Reshaping a minibinder's interface with a clostridial flavodoxin

The binder covered a broad surface of a flavodoxin from Clostridia: a leucine-rich helix near the N-terminus, a region of tryptophans bordered by aspartates, and neighbouring loops rich in serine and threonine. All structures and all gains or losses in binding described here came from computation, and none was checked by measurement.

Target sequence: MKRLSVLLTGILLSLGLAGCGNAGTETATQSPAAEPTAAAAQTETAADTGGNTGTGSTLVVYYSATGNTEGVANYIAEATGGDLFELEPVEPYTDADLDWTDDNSRVTREHDDPELRDVELVADTVENWDSYDTVFIGYPIWWGIAAWPVNGFVEANDFTGKTVIPFCTSSSSDIGDSGQLLEEMAGTGTWLEGMRFRGSASESDVAEWIDGLDL

Starting binder sequence: SLREAILATGEAYLDRIDRLRRQVFEEGTVSPDEGAYRLPIMAREFRRRFEEFREENARQGGDPEIEALLDAVEEFVLGEMKKLFAELQDP

Backbone model:
């Protein structure tokens, strides 16, 4: 079916009634879920030491552009009793910065020129870094690799003696080589294969995966 | 006419988006990563074609109805590309 014919019919009706409005995607489609539920999820990150083999602490590090990775990171922290650490670019990405259809958008320029992918972070490490035996590193998949805001954390820290577990969010792309590329960047640590979740992943999906890791 | 060229170009890119979606999700001949790689290239080509249309409209006197059509079609087609990209990866 020709979608533009349907769109054009709608524009003509609008013009006849109200003069000209910008017709854009007035199906204003997807705003309903911009959701403030996140406030409740941050209240309790007290480390729970049940079941861990050394009493070592778990750190869950993540970058999230649109909230999907943050959701999974919270489930991991809940399942492990780990501490959450959000990676925040000093200059946050705006919606316009994330518009990959625009040649001049920040994300497009960074994609096209790897030298621009060195994104400055508000903090690239945590206090008590040495106390963590297990580190999860979470990111959305950007063009088959880890979203490059995580690079500053991976480059800044020594993972020797730690188990490092990448996780990513993606609707269809697999984790692929994204974790391996971060392992190469770090140069240290014992890296597991990791897991890809959809943004719709449930808490039980994540808990099942954590259970299978035998941490 | 310019109007017809704009609509025909928009429809052609909607057909390319639909074909890419089928190649990834129904035929399995294009991976999600390859699809996500192709969409920015397609968007870049599409934007260049629409800039050429805007330049042509300006040369013809800058018809505001043609400008409104360009804006509407471009926004719709790029929106469909963004929807497909979101089905492939997590922007």
């Amino acid at each position: 079916m020709k979608r533009l014919s349907v769109l054009l019919t709608g524009i003509l009706l609008s013009l006849g009634l109200a003069g000209c409005g910008n017709a854009g995607t007035e199906t204003a489609t997807q705003s309903p879920a911009a959701e403030p539920t996140a406030a409740a999820a941050q209240t309790e990150t007290a480390a729970d030491t049940g079941g861990n083999t050394g009493t070592g602490s778990t750190l869950v590090v993540y970058y999230s552009a649109t909230g999907n990775t943050e959701g999974v990171a919270n489930y991991i922290a809940e399942a492990t009793g780990g501490d959450l650490f959000e990676l925040e670019p000093v200059e946050p990405y705006t919606d316009a910065d994330l518009d990959w259809t625009d040649d001049n958008s920040r994300v497009t320029r960074e994609h096209d020129d790897p030298e621009l992918r060195d994104v400055e972070l508000v903090a690239d490490t945590v206090e008590n870094w040495d106390s963590y035996d297990t580190v999860f590193i979470g990111y959305p998949i950007w063009w088959g690799i880890a979203a490059w805001p995580v690079n500053g954390f991976v480059e800044a820290n020594d993972f020797t003696g730690k188990t490092v577990i990448p996780f990513c969010t993606s609707s269809s792309s697999d984790i692929g080589d994204s974790g391996q590329l971060l392992e190469e960047m770090a140069g240290t640590g014992t890296w597991l294969e990791g897991m890809r979740f959809r943004g719709s992943a449930s808490e039980s999906d994540v808990a099942e995966w954590i259970d299978g890791l035998d941490l | 006419s310019l109007r017809e060229a704009i609509l025909a170009t928009g429809e052609a890119y909607l057909d390319r988006i639909d074909r890419l979606r089928r190649q990834v999700f129904e035929e399995g001949t294009v991976s999600p990563d390859e699809g996500a790689y192709r969409l920015p290239i397609m968007a870049r080509e599409f934007r260049r074609r629409f800039e050429e249309f805007r330049e042509e409209n300006a040369r013809q006197g800058g018809d505001p109805e043609i400008e409104a059509l360009l804006d509407a079609v471009e926004e719709f087609v790029l929106g469909e590309m963004k929807k497909l990209f979101a089905e492939l990866q997590d922007p």

The binder had 91 residues, arranged as three helices and a short tail. Helix 1 lay against the target's N-terminal helix, helix 2 faced the tryptophans and aspartates, helix 3 spanned both regions, and the tail reached into the polar loops. Each variant was made from the best design so far, called the incumbent, and compared with it.

The first variant combined L39Q and P40A in helix 2. Binder L39 had rested against target W100, and binder P40 against target W100 and W143. With these substitutions, predicted binding fell sharply, and no reliable bound arrangement emerged. Both reduced the nonpolar surface offered to the tryptophans, a plausible cause, although their effects could not be separated.

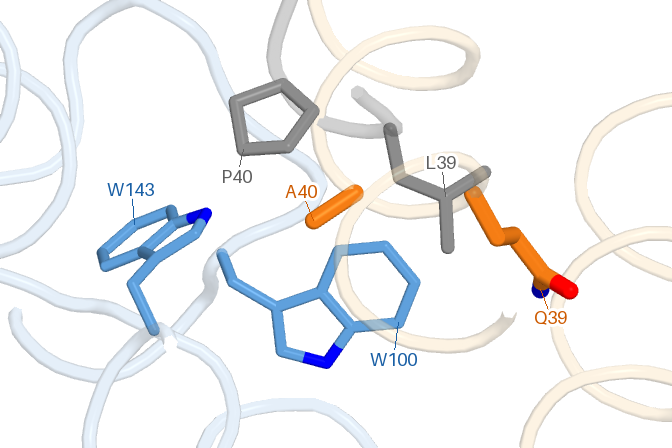
Binder substitutions L39Q and P40A near target W100 and W143, with old side chains in gray, new ones in orange and target residues in blue. Only one of the repeated predictions is pictured each time, with dashes for its possible hydrogen bonds; a bond that most other predictions lack is treated as absent in the text.

The next variant paired F76Q with F85S in helix 3. Binder F76 had touched target R3, L4 and L7, while binder F85 had met target W100 and W143. Judged against the incumbent, the pair gave far weaker predicted binding. The binder could not be placed with confidence. Trading aromatic rings for polar groups probably cost hydrophobic contact, at either site or both.

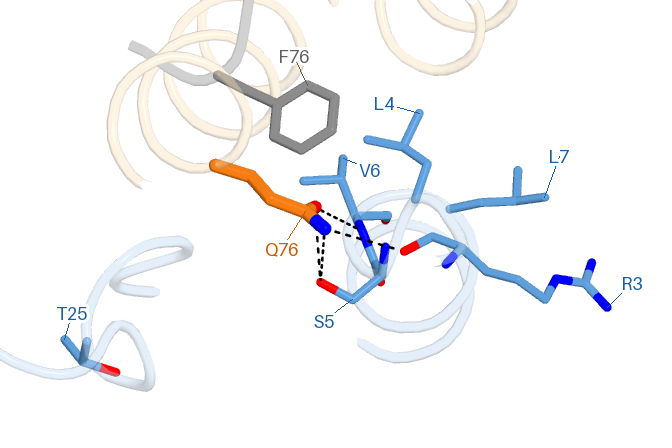
Binder substitution F76Q with target residues including R3, L4 and L7.

D18E lengthened a helix 1 side chain that had formed a salt bridge with target R3. It was expected to leave the complex about as stable as before, and the incumbent stayed. E18 found no lasting partner. Target R3 instead gained bridges to binder E11 and D15 while losing the one to binder E80, which suggested that nearby acids could stand in for one another.

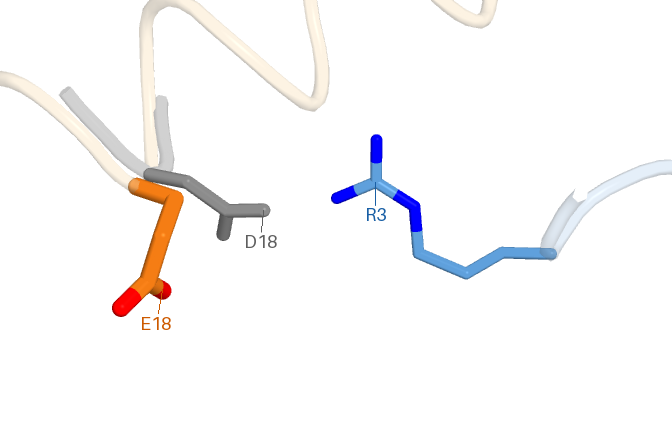
Binder substitution D18E beside target R3.

D90T altered the tail, where the aspartate had hydrogen bonded to target T66, N68 and T169 and nestled against target P140. The variant was classed as strongly affinity-lowering in the prediction, with no dependable binding geometry. Threonine is neutral and branched, and probably could not replace a carboxylate among these hydroxyl and amide donors.

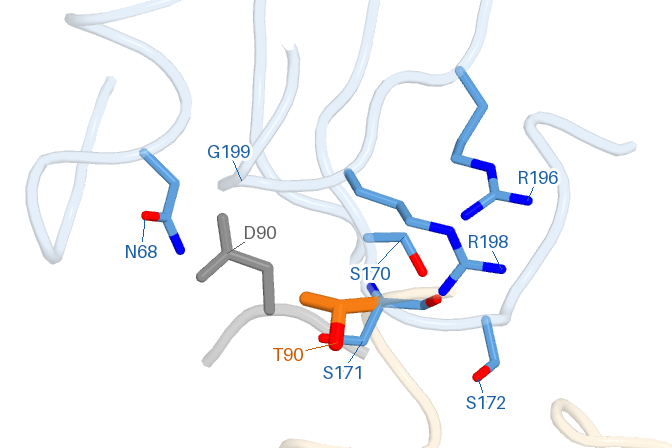
Binder substitution D90T, overlaid on the earlier design's pose, near target N68, S170, S171 and S172.

R47W replaced a helix 2 arginine that had lain against target T101 and hydrogen bonded to its side chain and backbone. When tryptophan took its place, computed binding dropped steeply, and the binder's position became uncertain. A rigid, bulky ring seemed unable to reproduce the reach and hydrogen bonding of arginine.

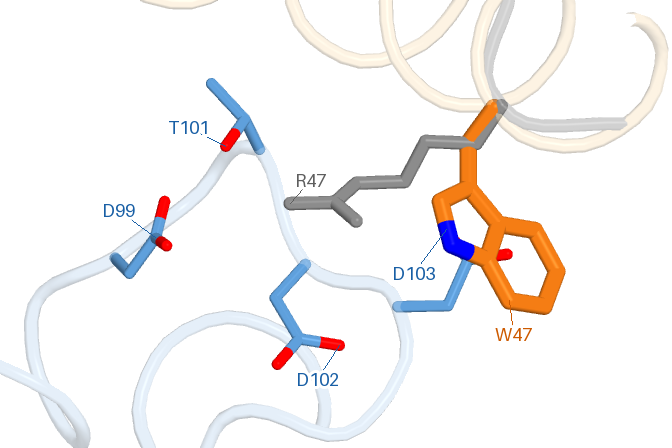
Binder substitution R47W, overlaid on the earlier design's pose, with target D99, T101, D102 and D103.

Q89R changed a tail glutamine that had hydrogen bonded to the backbone of target W143 and to target S173, which it also leaned on. Relative to the incumbent, it greatly diminished predicted binding. No trustworthy complex was obtained. The longer, positively charged side chain may have been hard to accommodate between these target loops.

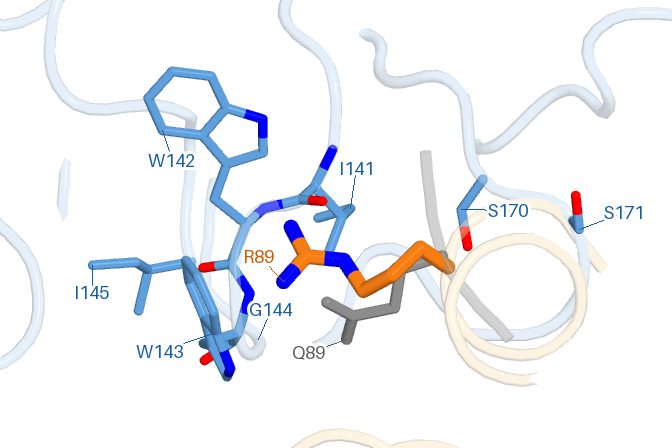
Binder substitution Q89R, overlaid on the earlier design's pose, near target I141, W143, G144 and S171.

P40F and K83R were introduced together. Binder P40 in helix 2 had contacted target W100 and W143, whereas binder K83 in helix 3 had no persistent target partner. The pair was expected to strengthen the complex greatly, and this variant became the incumbent. F40 kept the tryptophan contacts and also reached target T108 and H111, while R83 remained unengaged. Binder Q89 lost its bond to the target W143 backbone and its packing against target S173. An aromatic ring filling more of this patch was the likeliest explanation, but neither substitution was tested alone.

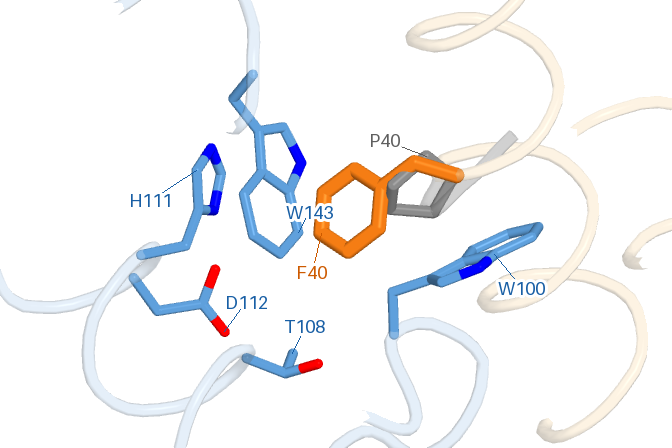
Binder substitution P40F among target W100, T108, H111, D112 and W143.

Another variant joined R47K in helix 2 with M81Y in helix 3. Binder R47 had hydrogen bonded to the target T101 backbone and touched target T101 and D102, while binder M81 had only grazed target W100. The prediction marked the variant as strongly affinity-lowering and gave no clear docking arrangement. Lysine may have fallen short of arginine's hydrogen bonding, or tyrosine may have crowded its surroundings.

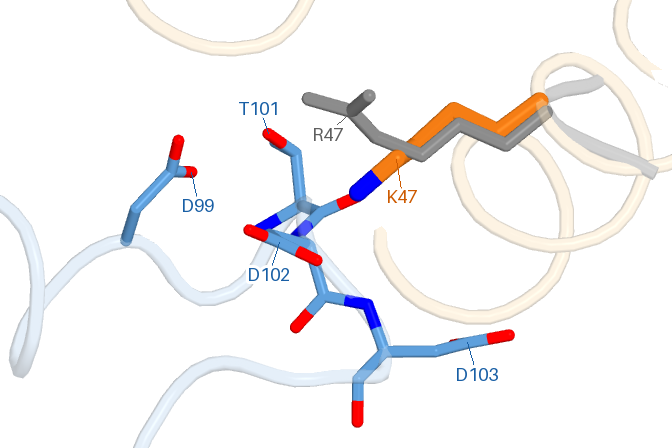
Binder substitution R47K, overlaid on the earlier design's pose, with target D99, T101, D102 and D103.

A72F enlarged a helix 3 residue that had just brushed target L8 and I11. With phenylalanine there, predicted binding stayed about level, and the substitution was not kept. The ring did settle against both target residues, so added hydrophobic contact did not by itself bring a modelled gain.

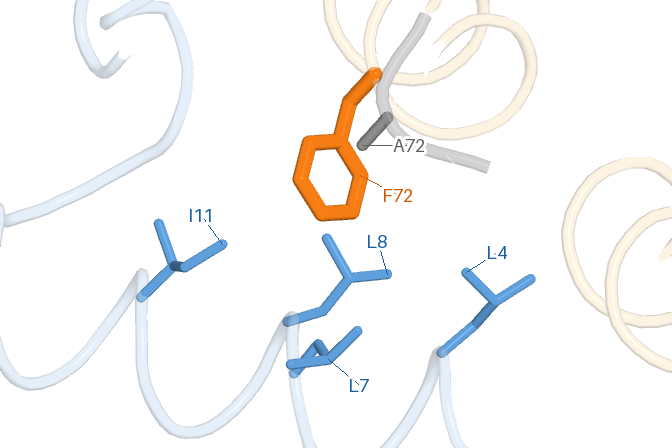
Binder substitution A72F facing target L4, L7, L8 and I11.

R44A truncated a helix 2 arginine that had formed salt bridges with target D103 and D112 and pressed against D103. Compared with the incumbent, it conferred much poorer predicted binding, and the bound position was left unresolved. Alanine offered neither charge nor reach, which probably left this acidic patch without a partner.

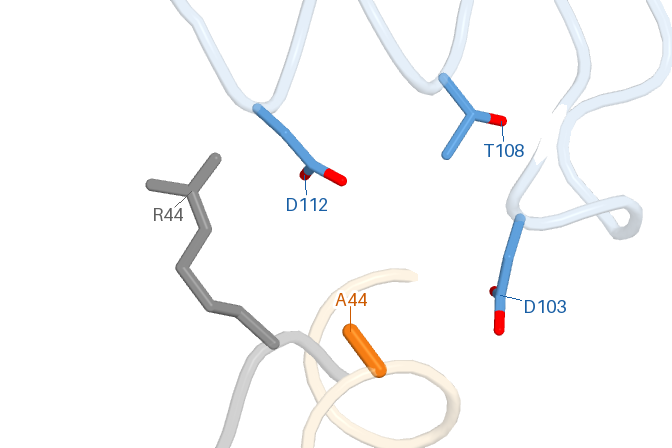
Binder substitution R44A near target D103, T108 and D112.

R44K put lysine in place of the same arginine, opposite target D103 and D112. It was expected to weaken the complex greatly. K44 retained the salt bridges but no longer packed against D103, while binder L7 and L14 gained contacts with target L4 and R3, respectively. These changes hardly explained so large a loss. Arginine's broad, flat guanidinium group may have mattered beyond its charge.

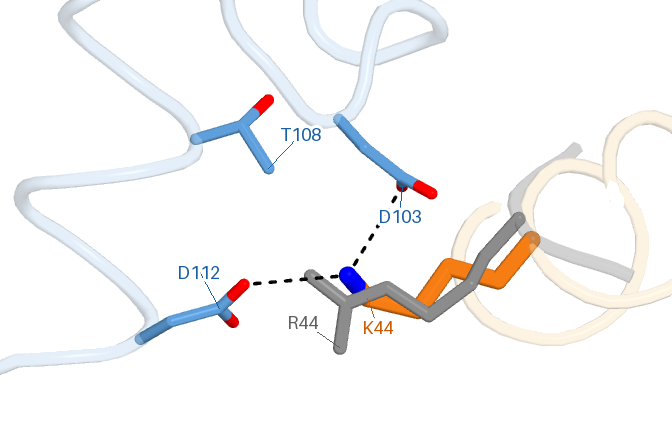
Binder substitution R44K near target D103, T108 and D112.

Q89H returned to the tail glutamine, which by then hydrogen bonded to target S173 and, through its own backbone, to target S171. The variant was rated affinity-lowering in the prediction and was set aside. H89 preserved those bonds and added contact with target I141. Binder L7 also gained contact with target L4, but binder L88 lost a backbone hydrogen bond to target S173. The ring may have nudged the neighbouring backbone out of position.

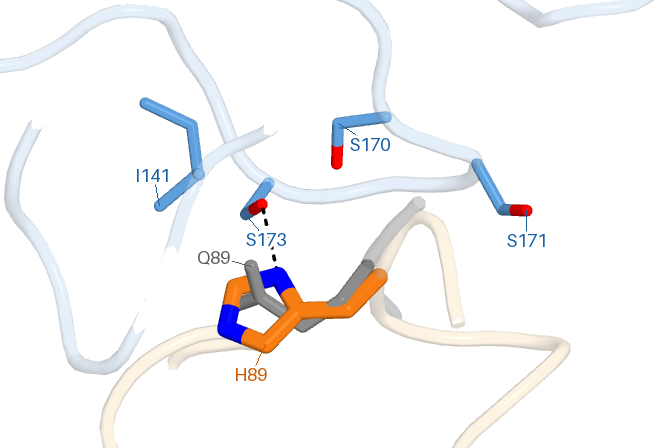
Binder substitution Q89H with target I141, S170, S171 and S173.

P91M replaced the binder's C-terminal proline, which had made only glancing contact with target T66 and N68. With this substitution, predicted binding went up, and the variant became the incumbent. M91 lay against target W100, V107, W142 and W143. Binder F85 gained contact with target W143, binder Q89 with target I141, and the binder L14 backbone with target R3. A flexible, nonpolar side chain apparently reached an aromatic cluster that proline could not fill.

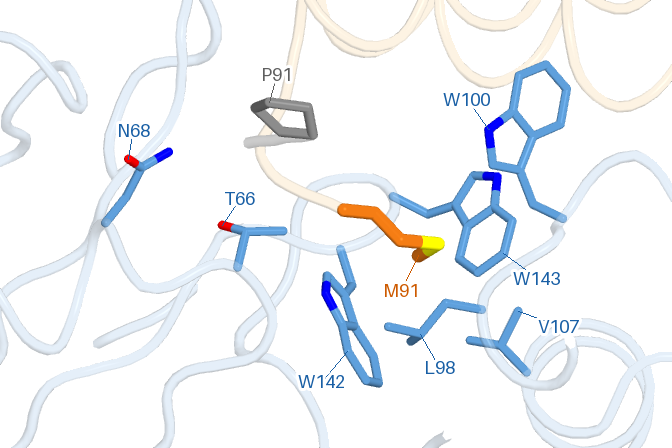
Binder substitution P91M with target residues including W100, V107, W142 and W143.

L14D in helix 1 was combined with D90Y in the tail. Binder L14 had contacted target R3 and L4. Binder D90 had bonded to target T66, N68 and T169, and through its backbone to target I141 and W142. Judged against the incumbent, the pair sharply reduced computed binding, and no convincing pose was found. A charge beside the target's leucine, a bulky ring in the polar site, or both could have been responsible.

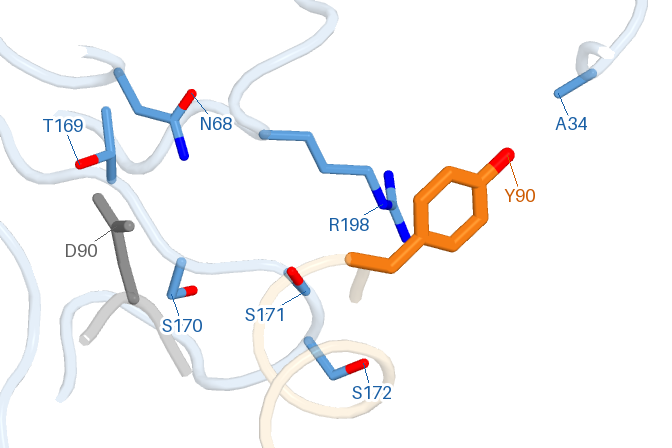
Binder substitution D90Y, overlaid on the earlier design's pose, near target N68, T169, S170 and S171.

P32M and R44K both altered helix 2. Binder P32 had sat against target S172 and S173, and binder R44 had bridged target D103 and D112. Together they were expected to weaken the complex severely, and its geometry was uncertain. R44K alone had already fared very poorly in an earlier incumbent, so the result said little about methionine at position 32.

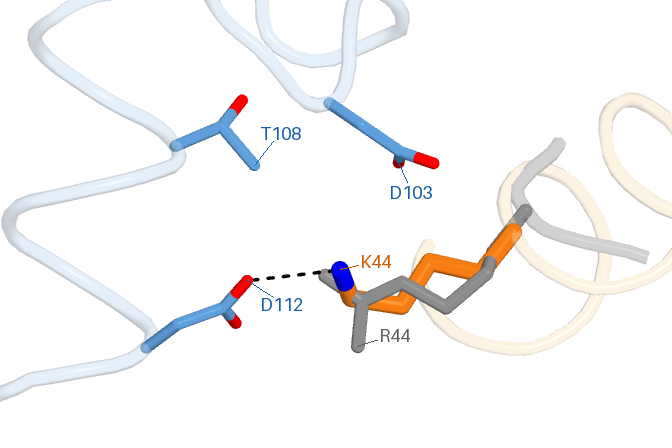
Binder substitution R44K with target D103, T108 and D112.

Y37E changed a helix 2 tyrosine that had made no sustained contact with the target. The prediction classed it as affinity-enhancing, and the variant became the incumbent. E37 hydrogen bonded to target H111. Binder M81 gained contact with target W100 and binder Q89 a backbone bond with target S171, although Q89 left target I141 and binder L14 lost its bond to target R3. A carboxylate suits a histidine donor, so the new pairing plausibly contributed.

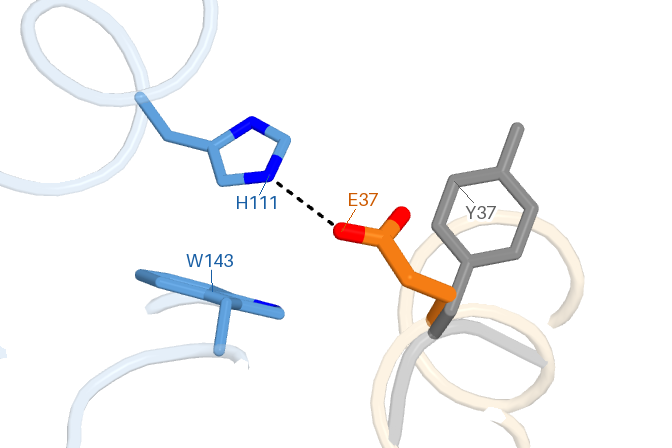
Binder substitution Y37E near target H111 and W143.

E87H and Q89E were made where helix 3 met the tail. The binder E87 backbone had bonded to target S172, while binder Q89 had bonded to target S171, S173 and the backbone of target W143 and G144. With both substitutions, predicted binding went down, and the incumbent stayed. H87 kept the backbone bond. E89 gained packing against target I141, W142 and W143 but lost the S173 bond. Binder F85 lost contact with target W143, while binder R47 gained packing against target T101. Enclosing a charge among these loops may have been costly, though a role for H87 could not be excluded.

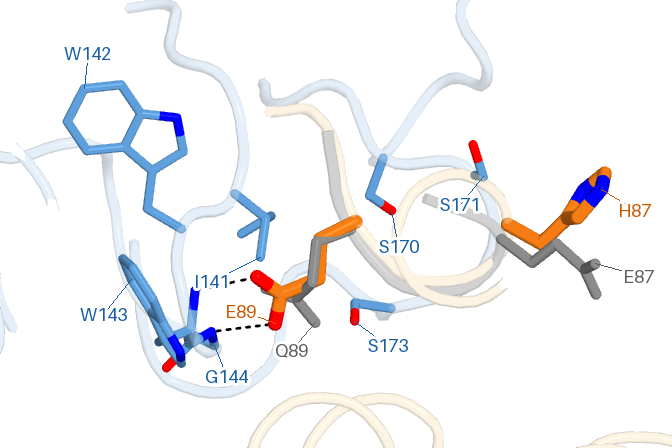
Binder substitutions E87H and Q89E with target residues including I141, W143, S171 and S173.

The best design overall carried Y37E, P40F, K83R and P91M. It was predicted to bind far better than the starting binder, through a confidently modelled interface.

Final binder sequence: SLREAILATGEAYLDRIDRLRRQVFEEGTVSPDEGAERLFIMAREFRRRFEEFREENARQGGDPEIEALLDAVEEFVLGEMKRLFAELQDM

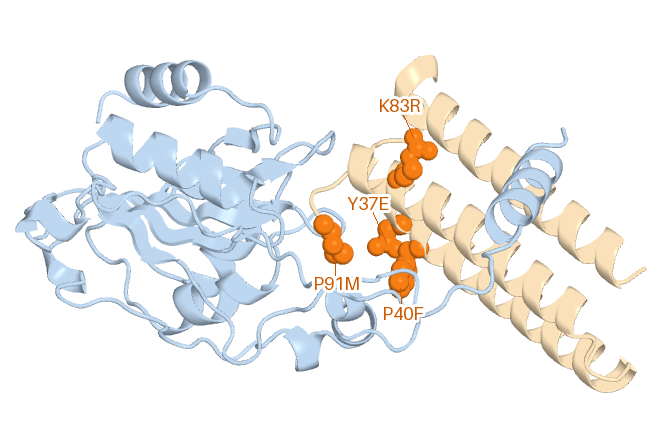
The whole final complex, with the target in pale blue, the binder in pale orange and side chains that differ from the start as orange spheres.

Taken together, the predictions favored generous nonpolar coverage of target W100, W143 and their neighbours. Binder L39, F40, F85 and M91 supplied it, although only M91 was tested through a single substitution. Binder L14 and F76 covered the target's N-terminal helix, and the paired variants that made either one polar fared badly. Extra bulk at binder position 72 and a longer acid at position 18 made little difference.

Around that hydrophobic centre, the predictions favored particular polar side chains on the binder: glutamate at 37 for target H111, arginine at 44 for target D103 and D112, and arginine at 47 for target T101. In the tail, they favored glutamine at 89 between the loops and aspartate at 90 for target T66, N68 and T169. The changes to avoid were stripping nonpolar surface from the hydrophobic contacts, replacing either arginine, placing a charge or ring at 89, and removing the carboxylate at 90. Even lysine at 44, with its salt bridges intact, was predicted to be a poor substitute.